A tryptophan on one of the target's helices marked one end of the binding site, with an arginine, a proline, a serine, a tyrosine and a methionine among the residues stretching away from it. The target was the TIR-like domain protein ThsB of the bacterial Thoeris system, and the binder was a helical miniprotein of 89 residues. Computation, rather than experiment, supplied every structure and every effect on binding described here.

Target sequence: METKHVFISHHSADEENIQKMKDLLLSKGYQIKNSSIDSSKPNDAMEENYIKSLLRPRIEWASTMVVLIGPDTHTRDWVNWEIEYANSLSKRIIGVYINGAGDSDVPDSFNDCGDALVGWTGDRIIGAIEGEIDNIDNNWQKPDGTPRPTISLGGSEC

Starting binder: QNLSKDEKFELFEEAEKLFHKLFEVVKENKNVEAFKEVAEALDLFVEKVGEDKITKKDVFDIAKEALSIIKNPDLAEIKEEMLETLAEV

This is the structural model for those sequences.
Amino acid sequence: METKHVFISHHSADEENIQKMKDLLLSKGYQIKNSSIDSSKPNDAMEENYIKSLLRPRIEWASTMVVLIGPDTHTRDWVNWEIEYANSLSKRIIGVYINGAGDSDVPDSFNDCGDALVGWTGDRIIGAIEGEIDNIDNNWQKPDGTPRPTISLGGSEC
Amino acid sequence: QNLSKDEKFELFEEAEKLFHKLFEVVKENKNVEAFKEVAEALDLFVEKVGEDKITKKDVFDIAKEALSIIKNPDLAEIKEEMLETLAEV
Repeated sequence: METKHVFISHHSADEENIQKMKDLLLSKGYQIKNSSIDSSKPNDAMEENYIKSLLRPRIEWASTMVVLIGPDTHTRDWVNWEIEYANSLSKRIIGVYINGAGDSDVPDSFNDCGDALVGWTGDRIIGAIEGEIDNIDNNWQKPDGTPRPTISLGGSEC
Repeated sequence: QNLSKDEKFELFEEAEKLFHKLFEVVKENKNVEAFKEVAEALDLFVEKVGEDKITKKDVFDIAKEALSIIKNPDLAEIKEEMLETLAEV
């Protein structure tokens, strides 16, 4: 069984969802290994640089960034930086809605740089990771599963 | 003989534990110059280990090169410990 290397961009409270995703995908015969860490808000520029130094090799190691999109995702200190860094490395960037998410919770950088956006189902997540579901095909979804048009705000260089 | 992607990640995790010791000392002292040196050393280590065709033998040489960026004498003992640990990987 080949293991897919992912970086799951997440809020500190989302550790349960990381394990739930691993279990869900494994139930479909799809194994992932996650490199992400729980990154706290930096107190100053020195700590900010330290946290970035921890994140860079973890993002570079992954082939795919998985952004968990929930009610607080757009307010996370690190989510936009993580997405922009992954994009600068040409990593695949997918989004997965978690419980309580609305369309407005999608980060601006994901709207600009994301490759696929799906709901929480194993087949859709695997299809997003493997490139079978892609932004080019206008296959993005809202949390309720209805079509979501591609949105670009032009705030990120993609 | 070249390191696999997973072997490289295991090395990154081990190196991060060791660099964490350096960052903590520098963070408590608020030494901006030493902090920049430590961050640059980590970035160089990650860059070099991430290159194609890197062997286990190369890792020690890469670690020496990266740690040579850190000139703060207060970190010398920790740097030597790091080299000993990475030589065993």

The binder faced the site with its first two helices. Each candidate was made from the current lead, the best design up to that point, and compared with it.

## Candidate 1: L42Q

The mutation L42Q replaced a leucine on binder helix 2 that lay against target S53. The variant was predicted to bind less tightly than the current lead. It could not be placed reliably on the target, perhaps because polar glutamine was a poor substitute for a hydrophobic packing surface.

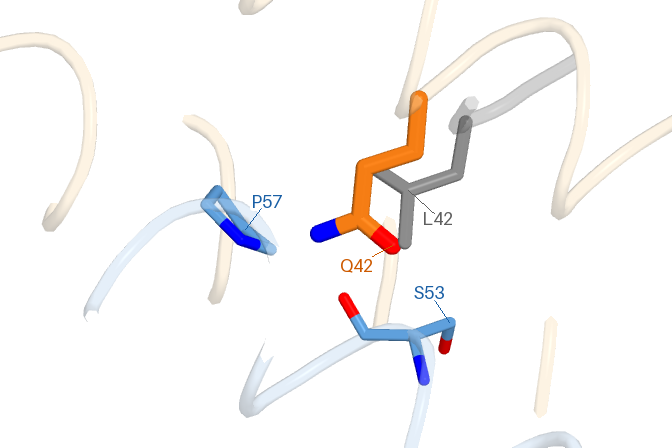
L42Q beside target S53 and P57, with the old side chain in gray, the new one in orange and target residues in blue. Dashes in these pictures mark polar contacts in a single prediction; only those that persist from model to model count as bonds in the text.

## Candidate 2: D6Y and K27N

On binder helix 1, D6 hydrogen-bonded to target H5, and K27 formed a salt bridge with target E47. In the model, D6Y with K27N seemed to hurt binding. No dependable pose emerged. Both polar links were probably disturbed, but their shares of the loss could not be separated.

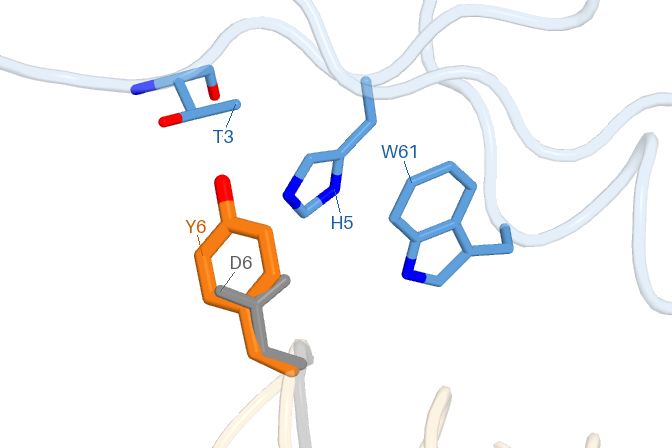
D6Y, with the variant laid onto the earlier design's pose, near target T3, H5 and W61.

## Candidate 3: E16R and K27R

Binder E16 rested on target L54 and paired with target R58, while K27 paired with target E47. With E16R and K27R, predicted recognition of the target was poorer. The binding geometry was uncertain. K27R preserved its charge, so the likelier cause was E16R, which would set one positive side chain against another.

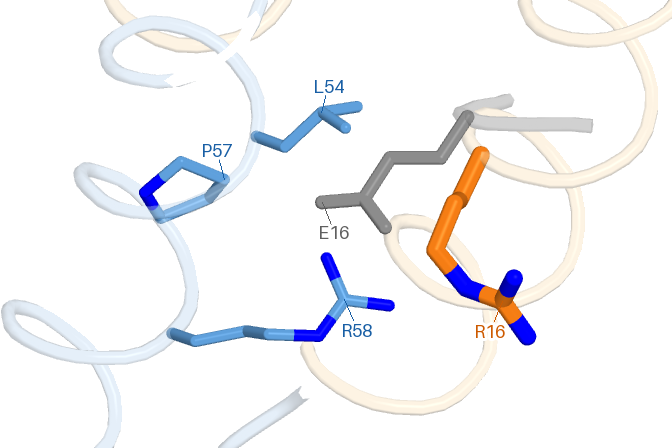
E16R with target L54, P57 and R58.

## Candidate 4: F23Y and L42W

Binder F23 lay against target Y50, and L42 against target S53. Predicted binding with F23Y and L42W far surpassed that of the current lead, and this candidate took its place.

Y23 kept the contact with target Y50. W42 packed against target S53 and hydrogen-bonded to its backbone, while binder E13 gained a salt bridge with target R58. Tryptophan offers both a broad hydrophobic face and an NH donor, which may have suited this spot, although the gain belonged to the pair of mutations.

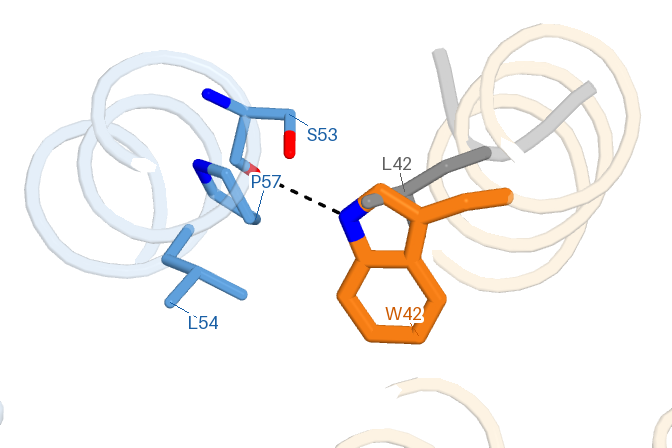
L42W with target S53, L54 and P57.

## Candidate 5: E16I

E16I alone replaced the glutamate that touched target L54 and paired with target R58. The computed interface was much worse than that of the current lead. The variant had no trustworthy pose. Isoleucine could offer packing but no salt bridge, suggesting that the negative charge mattered.

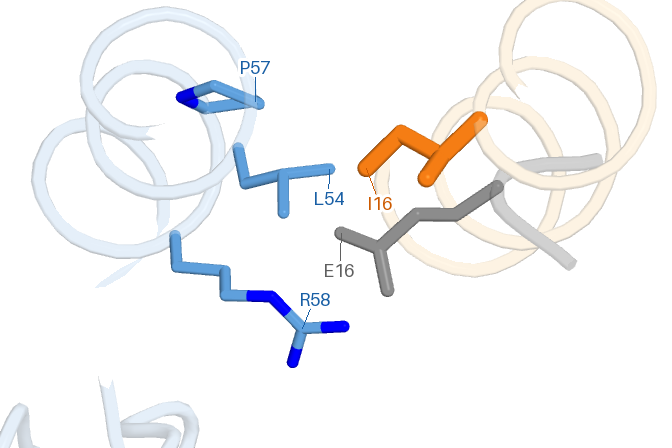
E16I with target L54, P57 and R58.

## Candidate 6: K5S and E16S

Binder K5 lay against target H5 and W61 and hydrogen-bonded to the W61 backbone, and E16 still engaged target L54 and R58. The predicted binding of the K5S and E16S variant was judged much worse. Its placement was unresolved. Serine has neither lysine's reach nor glutamate's charge, but losing E16 might have sufficed, so the value of K5 remained open.

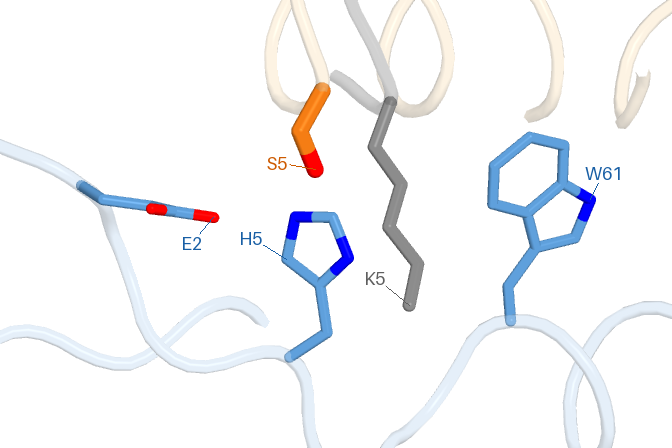
K5S with target E2, H5 and W61.

## Candidate 7: F9G

F9G removed a ring on binder helix 1 that nestled against target S35, R58 and W61. The variant was expected to bind far less tightly than the current lead. No convincing complex was obtained. Glycine probably left a gap in this cluster and may also have loosened the helix.

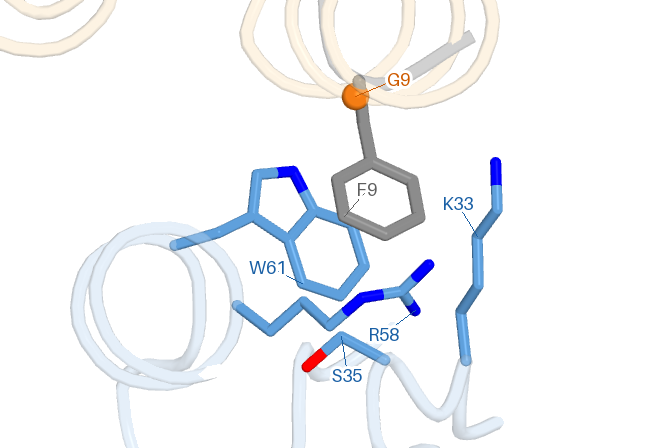
F9G with target K33, S35, R58 and W61.

## Candidate 8: F9M and D43Y

F9M altered the same ring, and D43Y replaced a helix 2 aspartate that only grazed target S53. Together they seemed to hurt predicted binding.

M9 retained contact with target S35, R58 and W61, and Y43 merely brushed target S53. The hydrogen bond from binder W42 to that serine persisted but no longer went to its backbone. Flexible methionine may have filled the space less well than a flat ring, though D43Y could also have contributed.

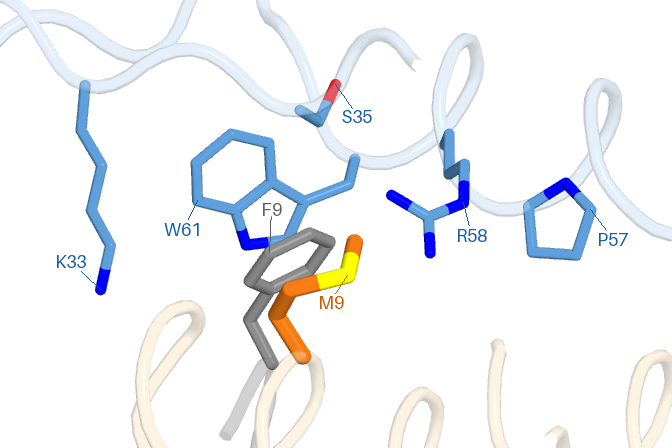
F9M with target K33, S35, P57, R58 and W61.

## Candidate 9: F9V and F35I

Binder F9 contacted target S35, R58 and W61, while F35 on helix 2 lay against target M46 and Y50. With F9V and F35I, modelled recognition was much poorer. The binder found no well-defined position. Both replacements were hydrophobic, so the loss suggested that size or shape mattered at one or both sites.

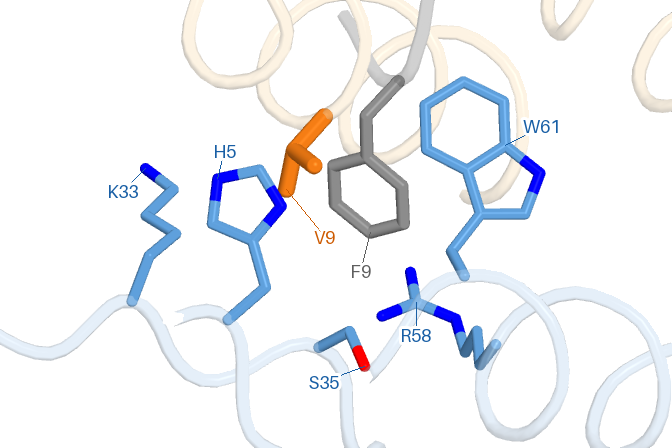
F9V with target H5, K33, S35, R58 and W61.

## Candidate 10: I54V

I54V shortened a binder loop residue that had no lasting contact with the target. Predicted binding surpassed that of the current lead, and the mutation was carried forward.

V54 also stayed clear of the target. Binder Y23 gained contact with target M46, and the salt bridge between binder K27 and target E47 disappeared. A small shift within the binder was possible, but the contacts gave no clear explanation.

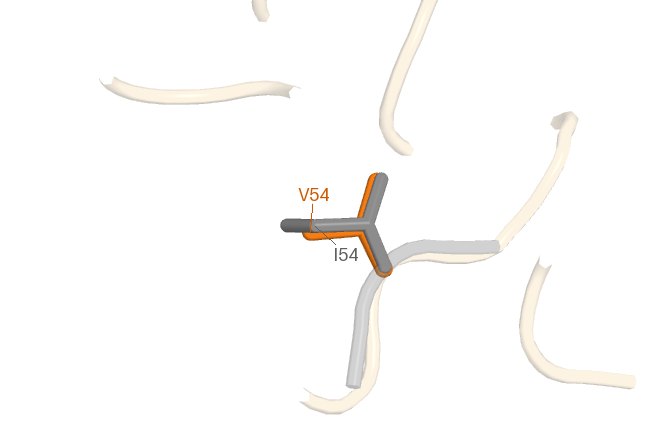
I54V, with no target residue close enough to be drawn.

## Candidate 11: A39L and E51K

Neither binder A39, on helix 2, nor E51, in a loop, consistently touched the target. With A39L and E51K, the computed interface was better, and this candidate became the current lead.

L39 lightly touched target N49 and S53, whereas K51 made no steady contact. Binder F19 gained packing against target S53. The larger leucine may have helped seat the two binder helices, but this comparison could not divide the credit.

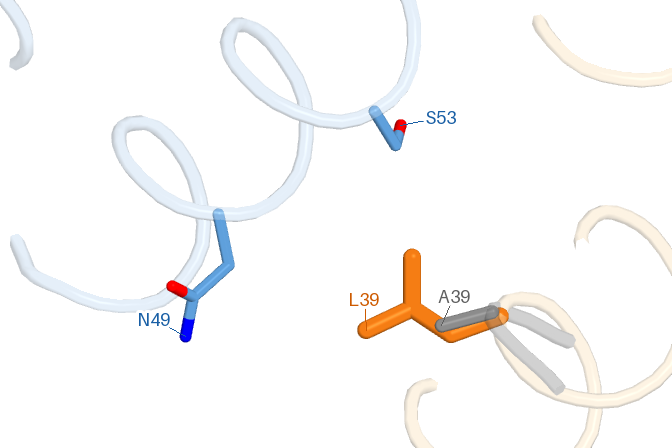
A39L with target N49 and S53.

## Candidate 12: T85I

T85I changed a residue on binder helix 4 with no regular target contact. Its predicted binding was judged about equivalent, and the current lead was retained. I85 likewise stayed out of the interface, which probably explained the neutral result. Binder F12 picked up a contact with target P57, without evident benefit.

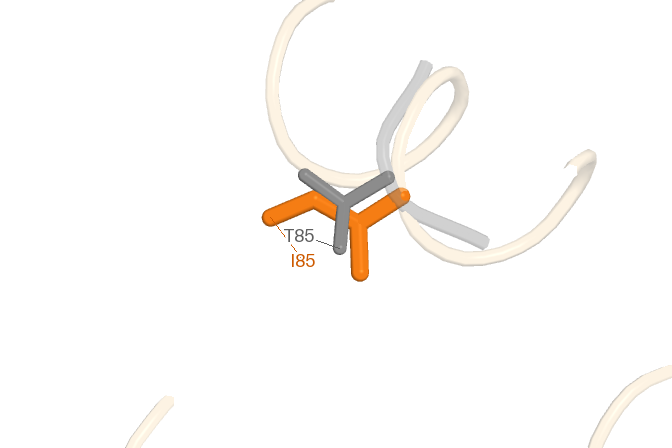
T85I, with no target residue near enough to be drawn.

## Candidate 13: V26A and D43E

Binder V26 lay against target M46, while D43 by now had no persistent target contact. The variant with V26A and D43E was expected to bind less tightly than the current lead.

A26 no longer reached target M46, and E43 only skimmed target S53 and R56. Binder H20 gained packing against target Y50, but F19 lost its contacts with target Y50, S53 and L54. Reduced hydrophobic packing was a plausible cause, though neither mutation was tested alone.

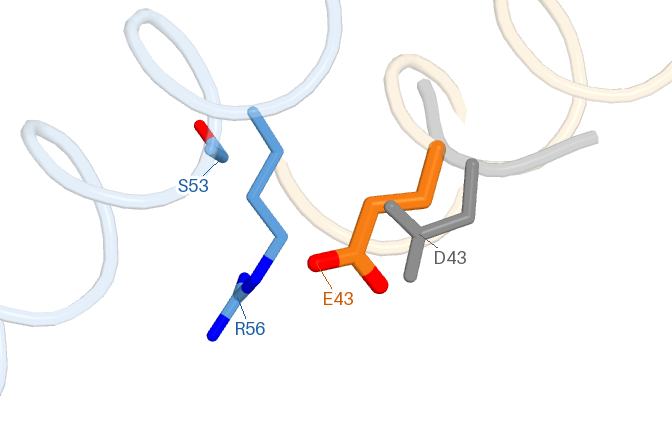
D43E with target S53 and R56.

## Candidate 14: F35L and V46P

On binder helix 2, F35 touched target M46, N49 and Y50, and V46 touched target P57. In the model, F35L with V46P seemed to hurt binding severely.

L35 kept only target M46, while P46 still met target P57. Binder F12 and L39 gained contacts, but F9 lost target R58, and F19 lost target Y50 and S53. Leucine covered less surface than the ring, and proline can distort a helix, so either could have unsettled the interface.

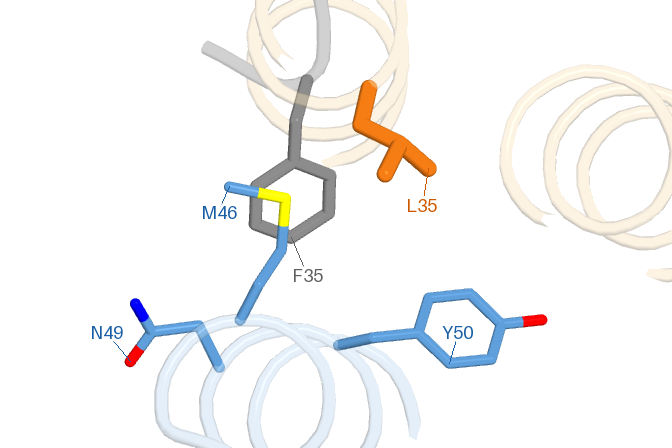
F35L with target M46, N49 and Y50.

## Candidate 15: W42L and E80K

Binder W42 packed against target S53 and bonded to its backbone, whereas E80 on helix 4 had no steady target contact. With W42L and E80K, predicted recognition was poorer.

L42 only brushed target Y50, S53 and L54, and K80 remained uninvolved. Binder D43 gained a hydrogen bond to target S53, but F19 lost its target contacts. The missing bulk and NH donor of tryptophan offered the more direct explanation.

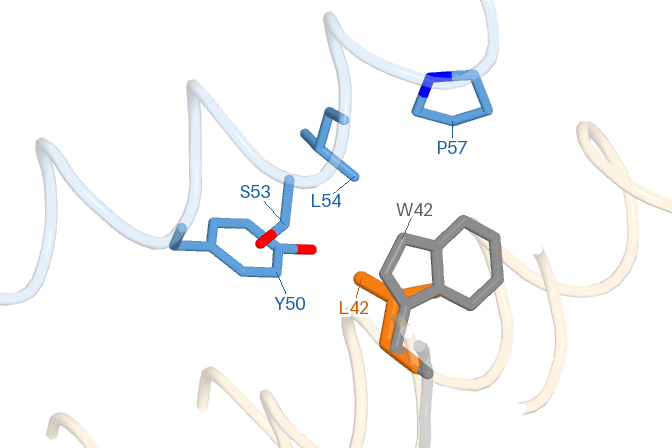
W42L with target Y50, S53, L54 and P57.

## Candidate 16: Y23F and W42L

Y23F and W42L restored two starting residues, replacing the tyrosine that touched target M46 and Y50 and the tryptophan that held target S53. Predicted binding trailed that of the current lead by a wide margin.

F23 and L42 each packed only against target Y50. Binder K27 regained its salt bridge with target E47 and L39 settled against target N49, but F19 again lost its target contacts. The larger drop than in candidate 15 hinted that the Y23 hydroxyl also contributed.

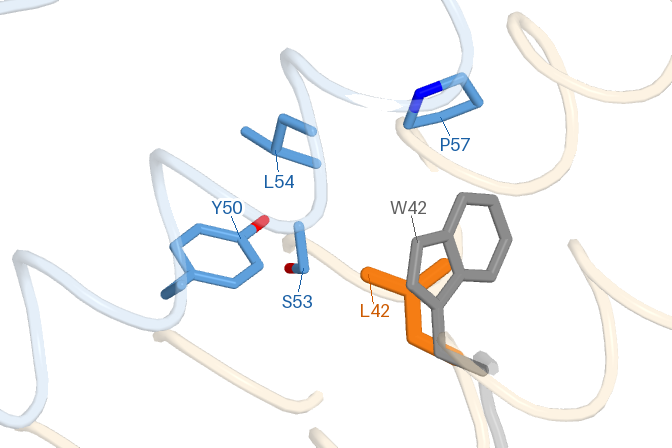
W42L with target Y50, S53, L54 and P57.

## Candidate 17: L39A

L39A removed the leucine that lightly touched target N49 and S53, leaving K51 in place. The computed interface was far worse than that of the current lead.

A39 made no lasting target contact, and binder F19 lost target Y50, S53 and L54. This single mutation showed that L39 mattered in the model despite its slight direct contact, probably by supporting the packing around F19.

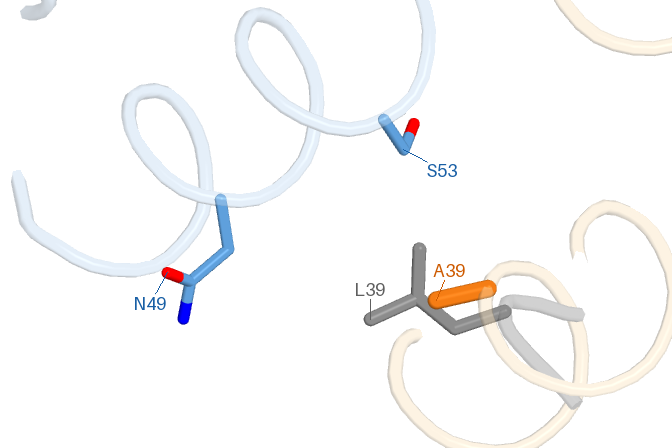
L39A with target N49 and S53.

## What the predictions favored

Candidate 11 was the best design overall, carrying F23Y, A39L, L42W, E51K and I54V. Its interface was modelled with confidence, and it was predicted to bind far better than the starting design.

Final binder: QNLSKDEKFELFEEAEKLFHKLYEVVKENKNVEAFKEVLEAWDLFVEKVGKDKVTKKDVFDIAKEALSIIKNPDLAEIKEEMLETLAEV

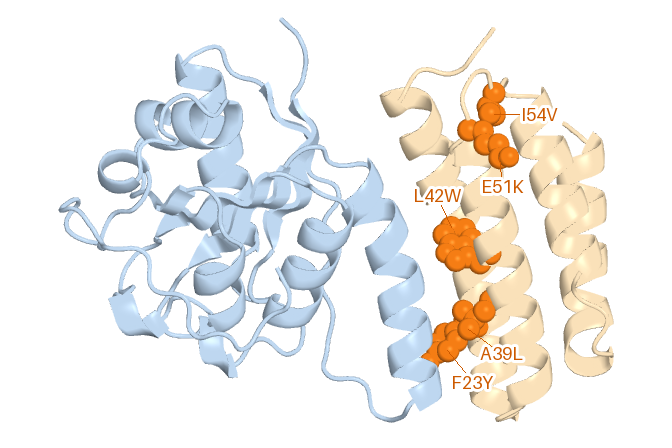
The final complex, with the target in pale blue, the binder in pale orange and side chains that differ from the start as orange spheres.

At one end of the site, the predictions favored an aromatic ring at binder position 9, against target S35, R58 and W61, and a negative charge at 16, which joined E13 in pairing with target R58. Binder K5 and D6 added polar links to target W61 and H5, though neither was tested alone.

In the middle, they favored tryptophan at binder position 42, packing against target S53 and bonding to its backbone, and a bulky hydrophobic residue such as leucine at 39. Binder F19 lay against target Y50, S53 and L54, and its loss of contact repeatedly accompanied weaker predicted binding. At the far end, binder Y23, V26 and F35 covered target M46, with both rings also meeting target Y50. The salt bridge to target E47 appeared dispensable.

The predictions argued against a neutral or positive residue at binder position 16, glutamine at 42, and smaller side chains at 9 or 39. On evidence from paired mutations only, they also discouraged shrinking 26, 35 or 42 and placing proline at 46.